# A nanobody against a Bacillales carrier domain, edit by edit

The surface this nanobody covered on its target, a carrier domain-containing protein from Bacillales, combined one face of a helix, the loop after it and the start of a later helix. It offered charged side chains beside exposed hydrophobic ones.

Target sequence: MEKLNNRAGQTILRQVIGVISEQLSQSVVLPEDNFIEIGGDSLAAMKIKTELEAQLSTIVSIESIMLAETIGEFANDLEERVQP

Starting nanobody: EVQLVESGGGVVQPGGSLRLSCAASGFTFSYYFMYWYRQAAGIERELIASIPSPRYTSYVDSVKGRFTISRDNSENTMYLQMNSLRAEDTGLYYCAAEFVGVGGDYGEIRIDYWGQGTLVTVSS

Modelled complex:
């Protein structure tokens, strides 16, 4: 039942970190990490975009993933679009 | 061994303030998302605030603007500053830790370690 997703602390950040961790095979991905610095590239960004668009039913740009200073910044910007 | 030890609870009048601490040991603190939960009598334990890392926080609506969660990774400690306390804030406050490497269901919080709780009583 989706009621678990209504608990406080359920954020786009946790979903973004999970997708990035899986695509980069990194067991530790922190909100303050820079996507490129932890091994991300444009191919990984494309795969991450595809997965996030499927999970969130919204458009995610490769540029937003690649250009954000931190993964947390990307997630916050994405959250603003999904949860108006 | 892993320990989460809460402190700072006490009795306070409505409108008062308390600062809770959670001292952590036995694991790499910076690799864990940290949370505060509370439990009032007869109610399920509820999440009230989260701090995945020092600059990223979230709160339930009932505490927004009154409570501030923070963490000092160099001291392995998390804090909860509680201002403008109300009677409904009375309860046991638990710190909780979740390893950052979330598996499978990314929308579900999976707590690895719980503290013992510290009691906050707000009475007029």

All structures and binding outcomes here came from prediction, and none was measured. Residues are numbered sequentially along each chain, not by an antibody scheme.

At the start, the binder's Phe33, Glu98 and Ile109 gathered around target Arg14 on the helix. Binder Tyr31, Phe99 and Val100 covered target Val28 in the loop, while binder Ser53 and Tyr56 met target Pro31. Each design edited the best binder so far, called the incumbent, and was compared with it.

## 1. S30G

S30G left the binder about as potent as the start in prediction. This CDR1 position only grazed target Leu30 as either serine or glycine, so the hydroxyl probably contributed little. New CDR2 contacts with target Gln10 brought no evident benefit, and the start remained the incumbent.

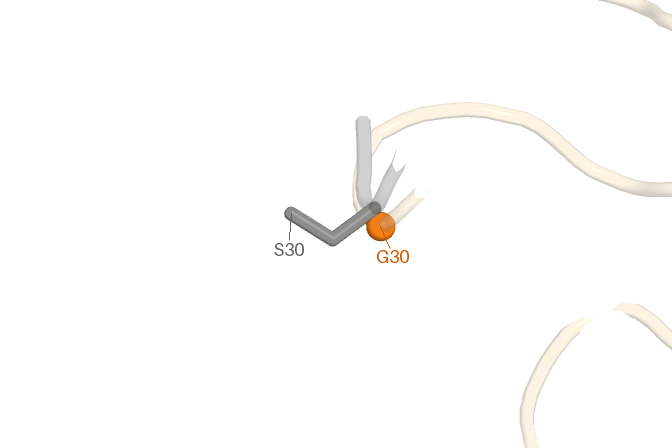
S30G, with the old side chain gray and the new residue orange; target residues, blue in other close-ups, were too distant to draw. The close-ups each come from a single predicted structure, whose polar contacts are dashed; the text follows the consensus of the predictions, so the two can differ.

## 2. Y31D+V100I

The predicted affinity of Y31D+V100I came out even with the incumbent's. Binder Asp31 still lay against target Val28, suggesting that a ring was optional there. The pose shifted, and binder residue 100 moved from the target's Val28 and Leu30 to its Arg14 and Ile17. Neither edit was kept.

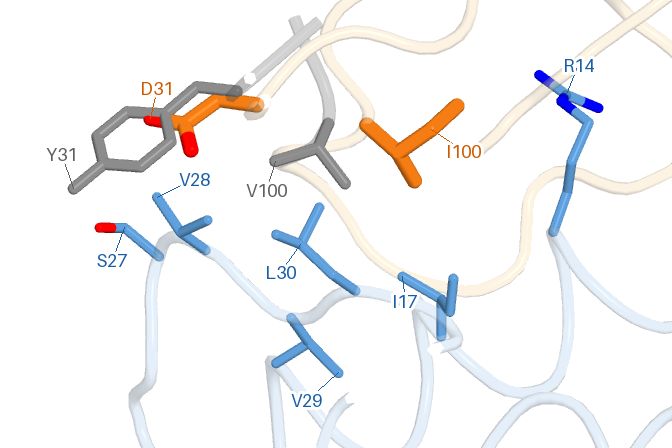
Y31D+V100I with target Arg14, Ile17 and Ser27 through Leu30.

## 3. P52Q+E98A

In a word, the prediction for P52Q+E98A was worse. Binder Pro52 had rested on target Leu13, and binder Glu98 had formed a salt bridge with target Arg14. The variant could not be placed reliably and was dropped. Losing either the rigid ring or the charge pair could have been responsible.

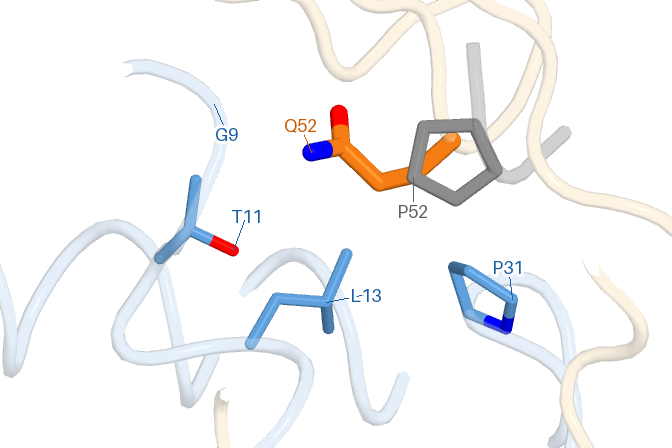
P52Q with target Gly9, Thr11, Leu13 and Pro31.

## 4. E98Y+G107E

E98Y+G107E basically left modelled binding where it was. Binder Tyr98 lay against target Arg14 in place of the salt bridge, while binder residue 107 lost its faint contacts. The binder's Phe33 and Tyr35 gained packing, perhaps offsetting losses in CDR3. The salt bridge thus seemed replaceable in this setting, but the incumbent stayed.

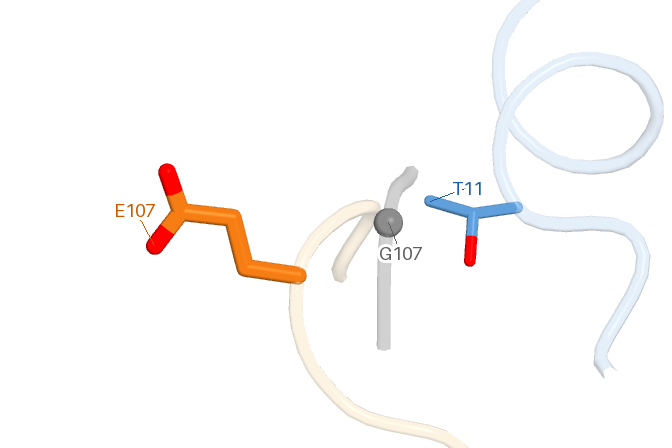
G107E near target Thr11, with the old binder laid onto the new pose.

## 5. Y106R

The Y106R variant was predicted to gain affinity and became the incumbent. In CDR3, Tyr106 had touched target Gln15 and Gly18 and hydrogen-bonded to target Glu22. Arginine kept the backbone hydrogen bond to target Arg14 and lay against that residue and Gly18.

Two nearby positive charges look unfavorable, but arginines can stack their flat guanidinium groups. The gain may also have arisen in CDR2, where binder Ser50 and Ser58 acquired hydrogen bonds to the target backbone at Ala8 and Arg7.

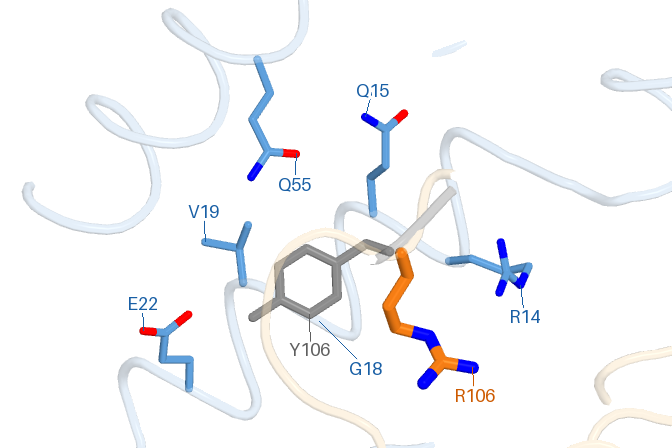
Y106R with target Arg14, Gln15, Gly18 and Glu22.

## 6. S50M+R55N

For this binder, S50M+R55N hindered predicted binding and was dropped. Binder Met50 reached target Thr11 but lacked the hydroxyl that had bonded to the backbone of target Ala8, and binder Ser58 also lost its hydrogen bonds. Binder residue 55 had no stable contact either way, making methionine the likelier, though unproven, cause.

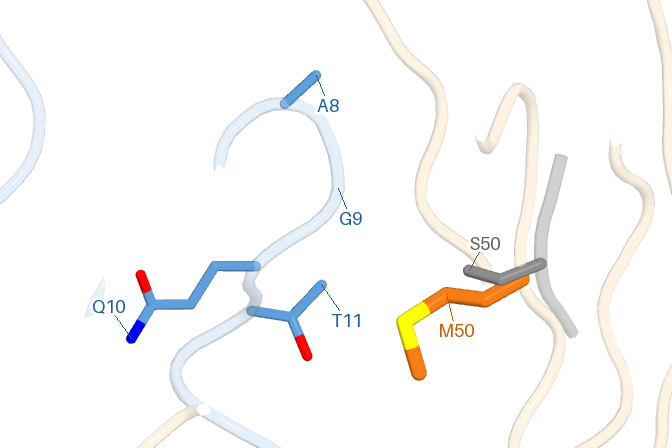
S50M with target Ala8 through Thr11.

## 7. S53T

S53T rendered the binder far less potent in prediction, so serine stayed. Binder Ser53 had sat against target Pro31, and with threonine no trustworthy pose emerged. Threonine adds only a methyl group, but it branches next to the backbone, where this part of CDR2 may have had no room.

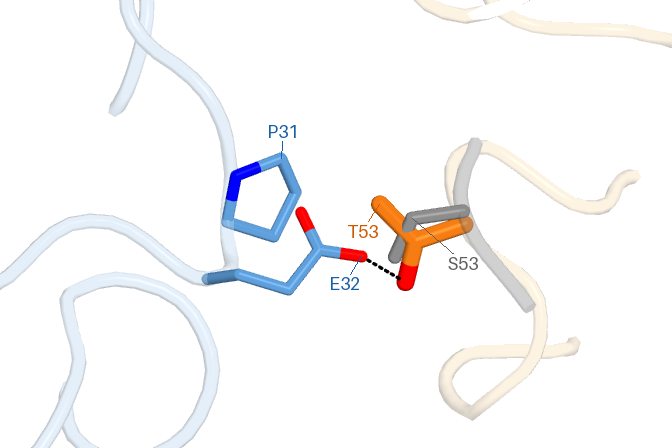
S53T beside target Pro31 and Glu32.

## 8. Y31E+D105N

The computed affinity of Y31E+D105N came out level with that of the incumbent, which stayed. Binder Glu31 kept the contact with target Val28, as aspartate had, and binder Asn105 only brushed target Arg14. Binder Val102 gained target Ser21 while binder Val100 left target Val28, plausibly an even trade.

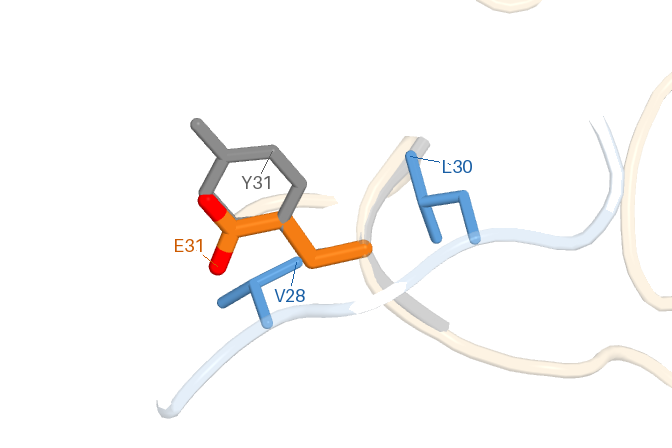
Y31E with target Val28 and Leu30.

## 9. Y31F+R106Y

The one-word forecast for Y31F+R106Y was worse, and neither edit was kept. Binder Phe31 still covered target Val28. Binder Tyr106 regained its hydrogen bond to target Glu22 but gave up arginine's packing against target Arg14. Since this undid design 5, the reversion was the likelier cause, despite the recovered bond.

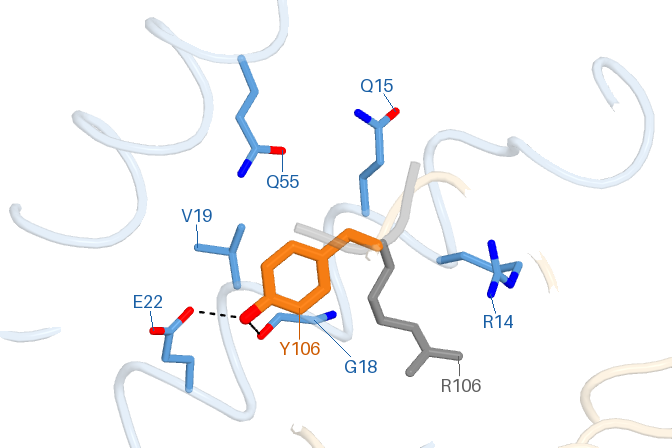
R106Y with target Arg14, Gln15, Gly18 and Glu22.

## 10. Y56N+G104N

Y56N+G104N pushed predicted binding downward and was set aside. Binder Tyr56 had spanned the target's Pro31 and Gly72 and hydrogen-bonded to its Thr70. The smaller asparagine met target Leu13 and Asn76 instead. Binder residue 104 also lost its light touch on the helix, so the missing ring could not take the blame alone.

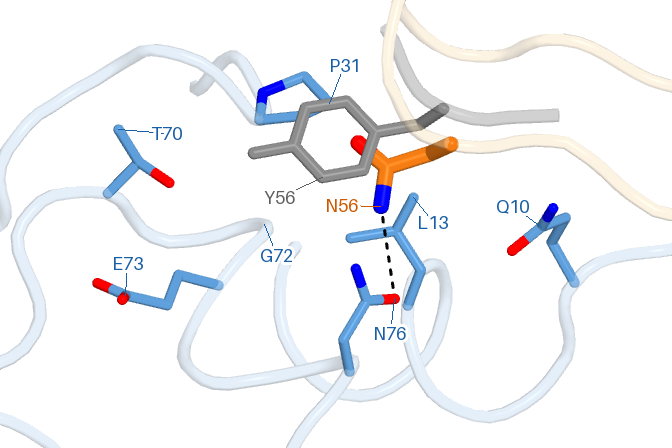
Y56N with target Leu13, Pro31, Thr70, Gly72 and Asn76.

## 11. F99V+D105Y

The F99V+D105Y variant was expected to lose affinity and was discarded. Binder Val99 no longer reached target Val28 as phenylalanine had, and neighboring Val100 lost that contact too. Binder Tyr105 merely skimmed target Arg14. Uncovering the hydrophobic valine in the target loop was a plausible cost.

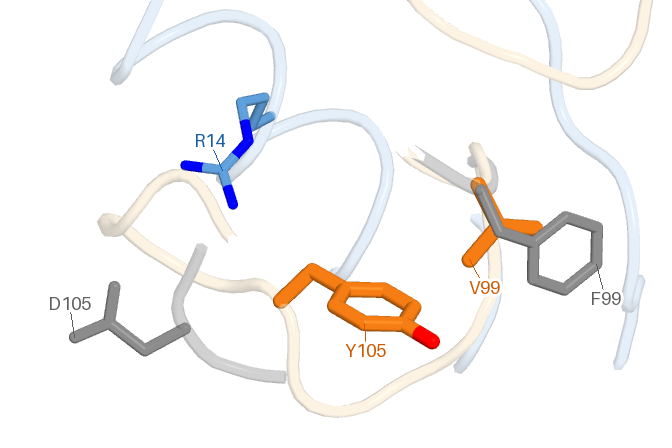
F99V+D105Y with target Arg14, the old binder laid onto the new pose.

## 12. S30N+Y35W

S30N+Y35W was binding-neutral in the model and was not carried forward. Binder residue 30 stayed peripheral. Binder Trp35 pressed against target Gly9, Gln10 and Arg14, where tyrosine had hardly reached, but binder Ser58 lost its hold on target Gln10. The larger ring may simply have exchanged one contact for another.

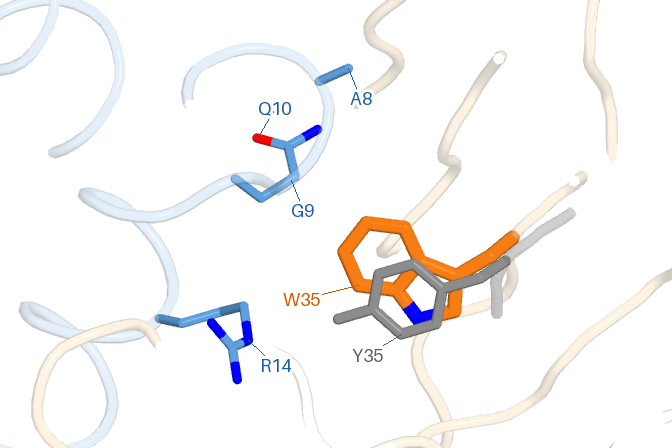
Y35W with target Ala8, Gly9, Gln10 and Arg14.

## 13. S58E+V100L

S58E+V100L made the binder more potent in prediction, and both edits joined Y106R in the incumbent. Binder Glu58 gave up serine's hydrogen bonds and lay along target Arg7, Ala8 and Gln10. Its charge may have suited that arginine, although no salt bridge appeared and target Glu79 was close.

Binder Leu100 left target Val28 for Arg14 and Ile17 on the helix. Binder Tyr35 also gained a hydrogen bond to target Arg14, and binder Val102 reached target Glu22 and Ser27. The two edits' contributions could not be separated.

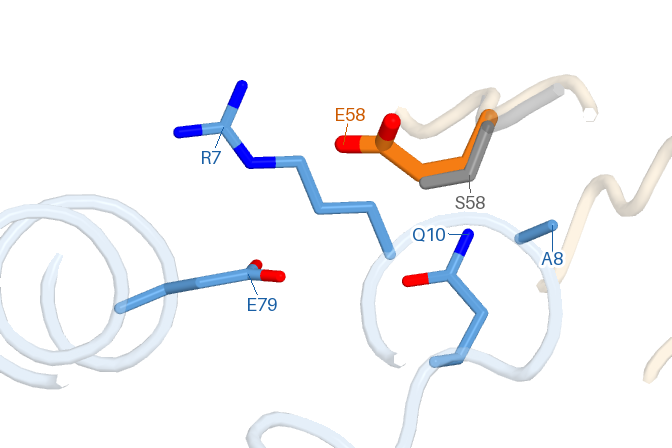
S58E with target Arg7, Ala8, Gln10 and Glu79.

## 14. S30R+R106Y

The modelled affinity of S30R+R106Y came out even, leaving the incumbent in place. Binder Arg30, like serine, scarcely met target Leu30. Binder Arg106 had no stable contact in this incumbent, whereas tyrosine touched target Gln15 and Gly18 and bonded through its backbone to target Arg14. Arginine's earlier advantage apparently depended on the surrounding sequence.

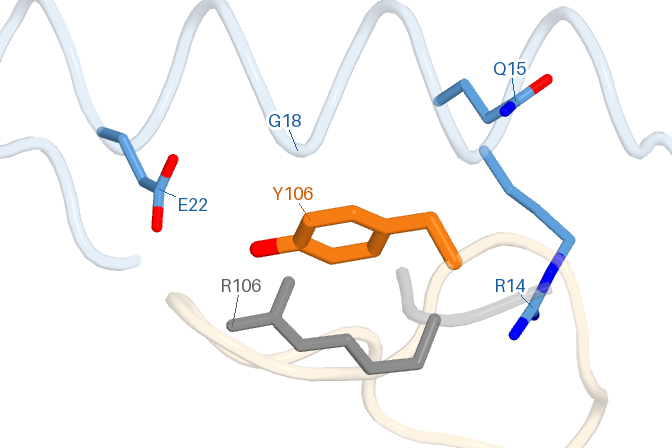
R106Y with target Arg14, Gln15, Gly18 and Glu22.

## 15. L100V+R106Y

Summed up in a word, L100V+R106Y was computed to be worse, and it was dropped. Binder Tyr106 behaved as in design 14. The shorter Val100 kept target Ile17 but exchanged target Arg14 for Val28, and the recent gains at binder Tyr35 and Val102 disappeared. That pointed toward position 100 without isolating it.

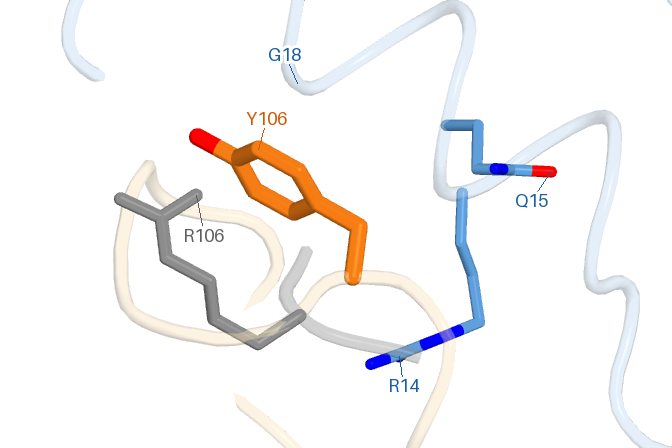
R106Y with target Arg14, Gln15 and Gly18.

## 16. G104N

G104N moved predicted binding downward, so glycine stayed. Either residue only grazed target Gly18, but hydrogen bonds were lost from binder Gly103 to target Ser21 and from binder Tyr35 to target Arg14. Glycine may have allowed a loop shape that asparagine disfavored, which could also have contributed in design 10.

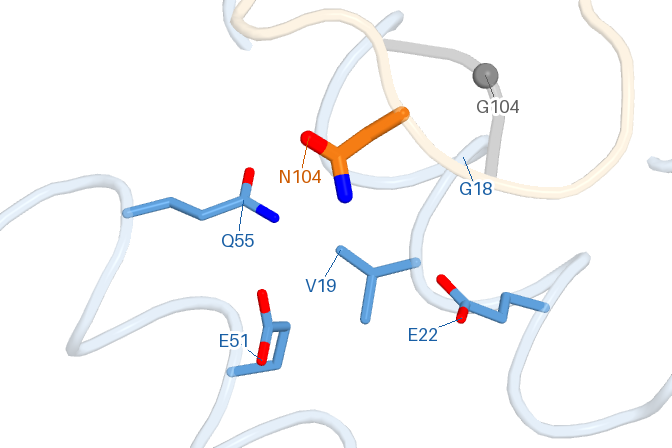
G104N with target Gly18, Val19 and Glu22, the old binder laid onto the new pose.

## 17. L100V+V102P

The L100V+V102P variant was predicted to gain affinity and became the incumbent. Binder Pro102 kept valine's contacts with target Glu22 and Ser27 and added target Ser21. Unlike in design 15, binder Val100 held both target Arg14 and Ile17.

Binder Gly103 traded its bond to target Ser21 for a backbone-to-backbone bond with target Gly18. Target Arg14 lost binder Tyr35 as a hydrogen-bond partner but gained the backbone of binder Gly107. Proline restricts backbone rotation and may have settled CDR3 against the helix, though it was not tested alone.

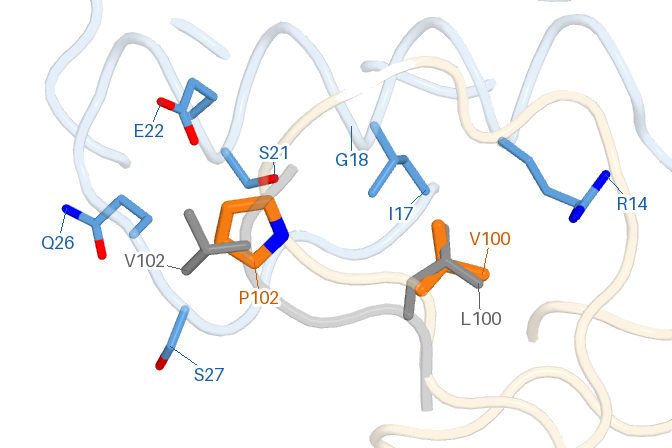
L100V+V102P with target Arg14, Ile17, Gly18, Ser21, Glu22 and Ser27.

## 18. G101H+G107L

G101H+G107L hindered modelled binding and was rejected. Binder His101 made only glancing contacts, as glycine had, and binder Leu107 lost the backbone bond to target Arg14. Binder Pro102 and Ile109 also came away from target Ser27 and Arg14, respectively. Bulk at either position may have distorted the loop.

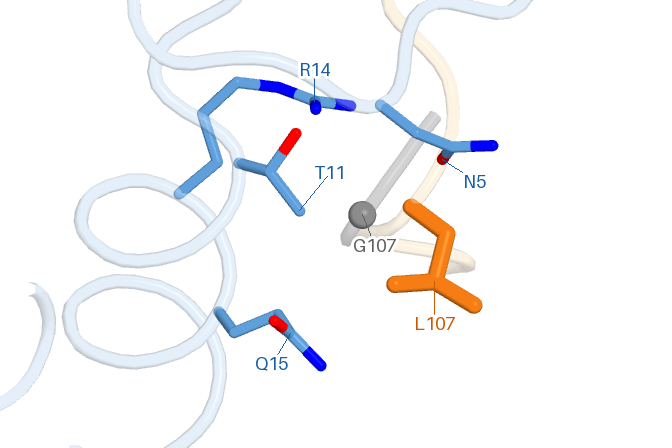
G107L with target Asn5, Thr11, Arg14 and Gln15.

## 19. V100I+G103R

V100I+G103R left the binder less potent in prediction, and the incumbent stood. Binder Ile100 preserved the packing against target Arg14 and Ile17, but binder Arg103 lost glycine's backbone bonds to target Gly18 and Glu22. It formed no salt bridge with that glutamate in return, so position 103 was the likelier problem.

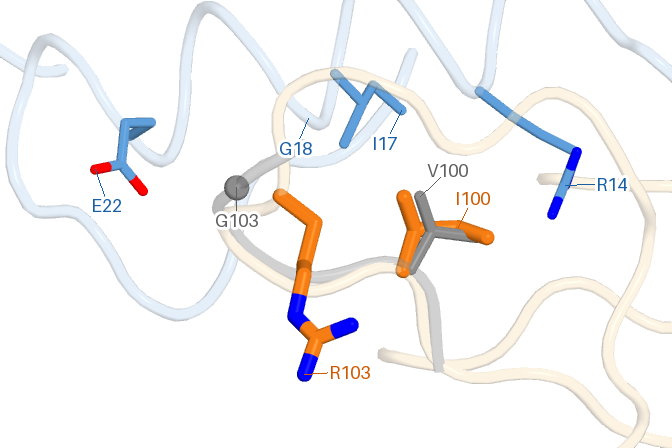
V100I+G103R with target Arg14, Ile17, Gly18 and Glu22.

## The final design and what the target wants

Design 17 was the overall best. It carried S58E+V102P+Y106R, with position 100 back at valine, and its predicted binding was far better than the start's, in a confidently modelled interface.

Final nanobody: EVQLVESGGGVVQPGGSLRLSCAASGFTFSYYFMYWYRQAAGIERELIASIPSPRYTEYVDSVKGRFTISRDNSENTMYLQMNSLRAEDTGLYYCAAEFVGPGGDRGEIRIDYWGQGTLVTVSS

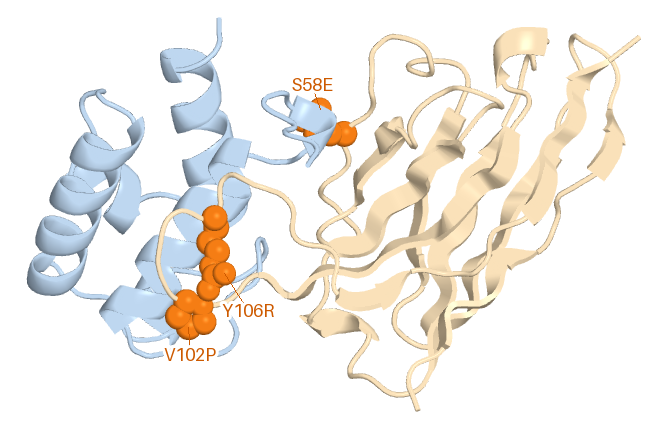
The final complex, with the target pale blue, the binder pale orange and the side chains of S58E+V102P+Y106R as orange spheres.

The predictions favored a binder that surrounded target Arg14, with hydrophobic side chains at 33, 100 and 109, glutamate at 98 and backbone hydrogen bonds from 106 to 108. Tyrosine at 98 was tolerated in one pairing. Whether arginine beat tyrosine at 106, and whether leucine or valine suited 100, appeared to depend on context. Farther along the helix, the favored CDR3 had Pro102 amid glycines.

On the target's loop, the best model kept binder Phe99 over Val28, and the binder's small Ser53 and aromatic Tyr56 against Pro31. Binder Ser50 supplied a hydroxyl and Glu58 a long polar side chain for the target stretch from Arg7 to Gln10. Binder positions 30 and 31 accepted varied chemistry.

The predictions argued most clearly against threonine at binder position 53 and asparagine at 104. Paired edits also cautioned against enlarging Ser50, replacing Pro52 and Glu98 together, shrinking the rings at 56 and 99, or putting bulky side chains in place of the glycines at 101, 103 and 107.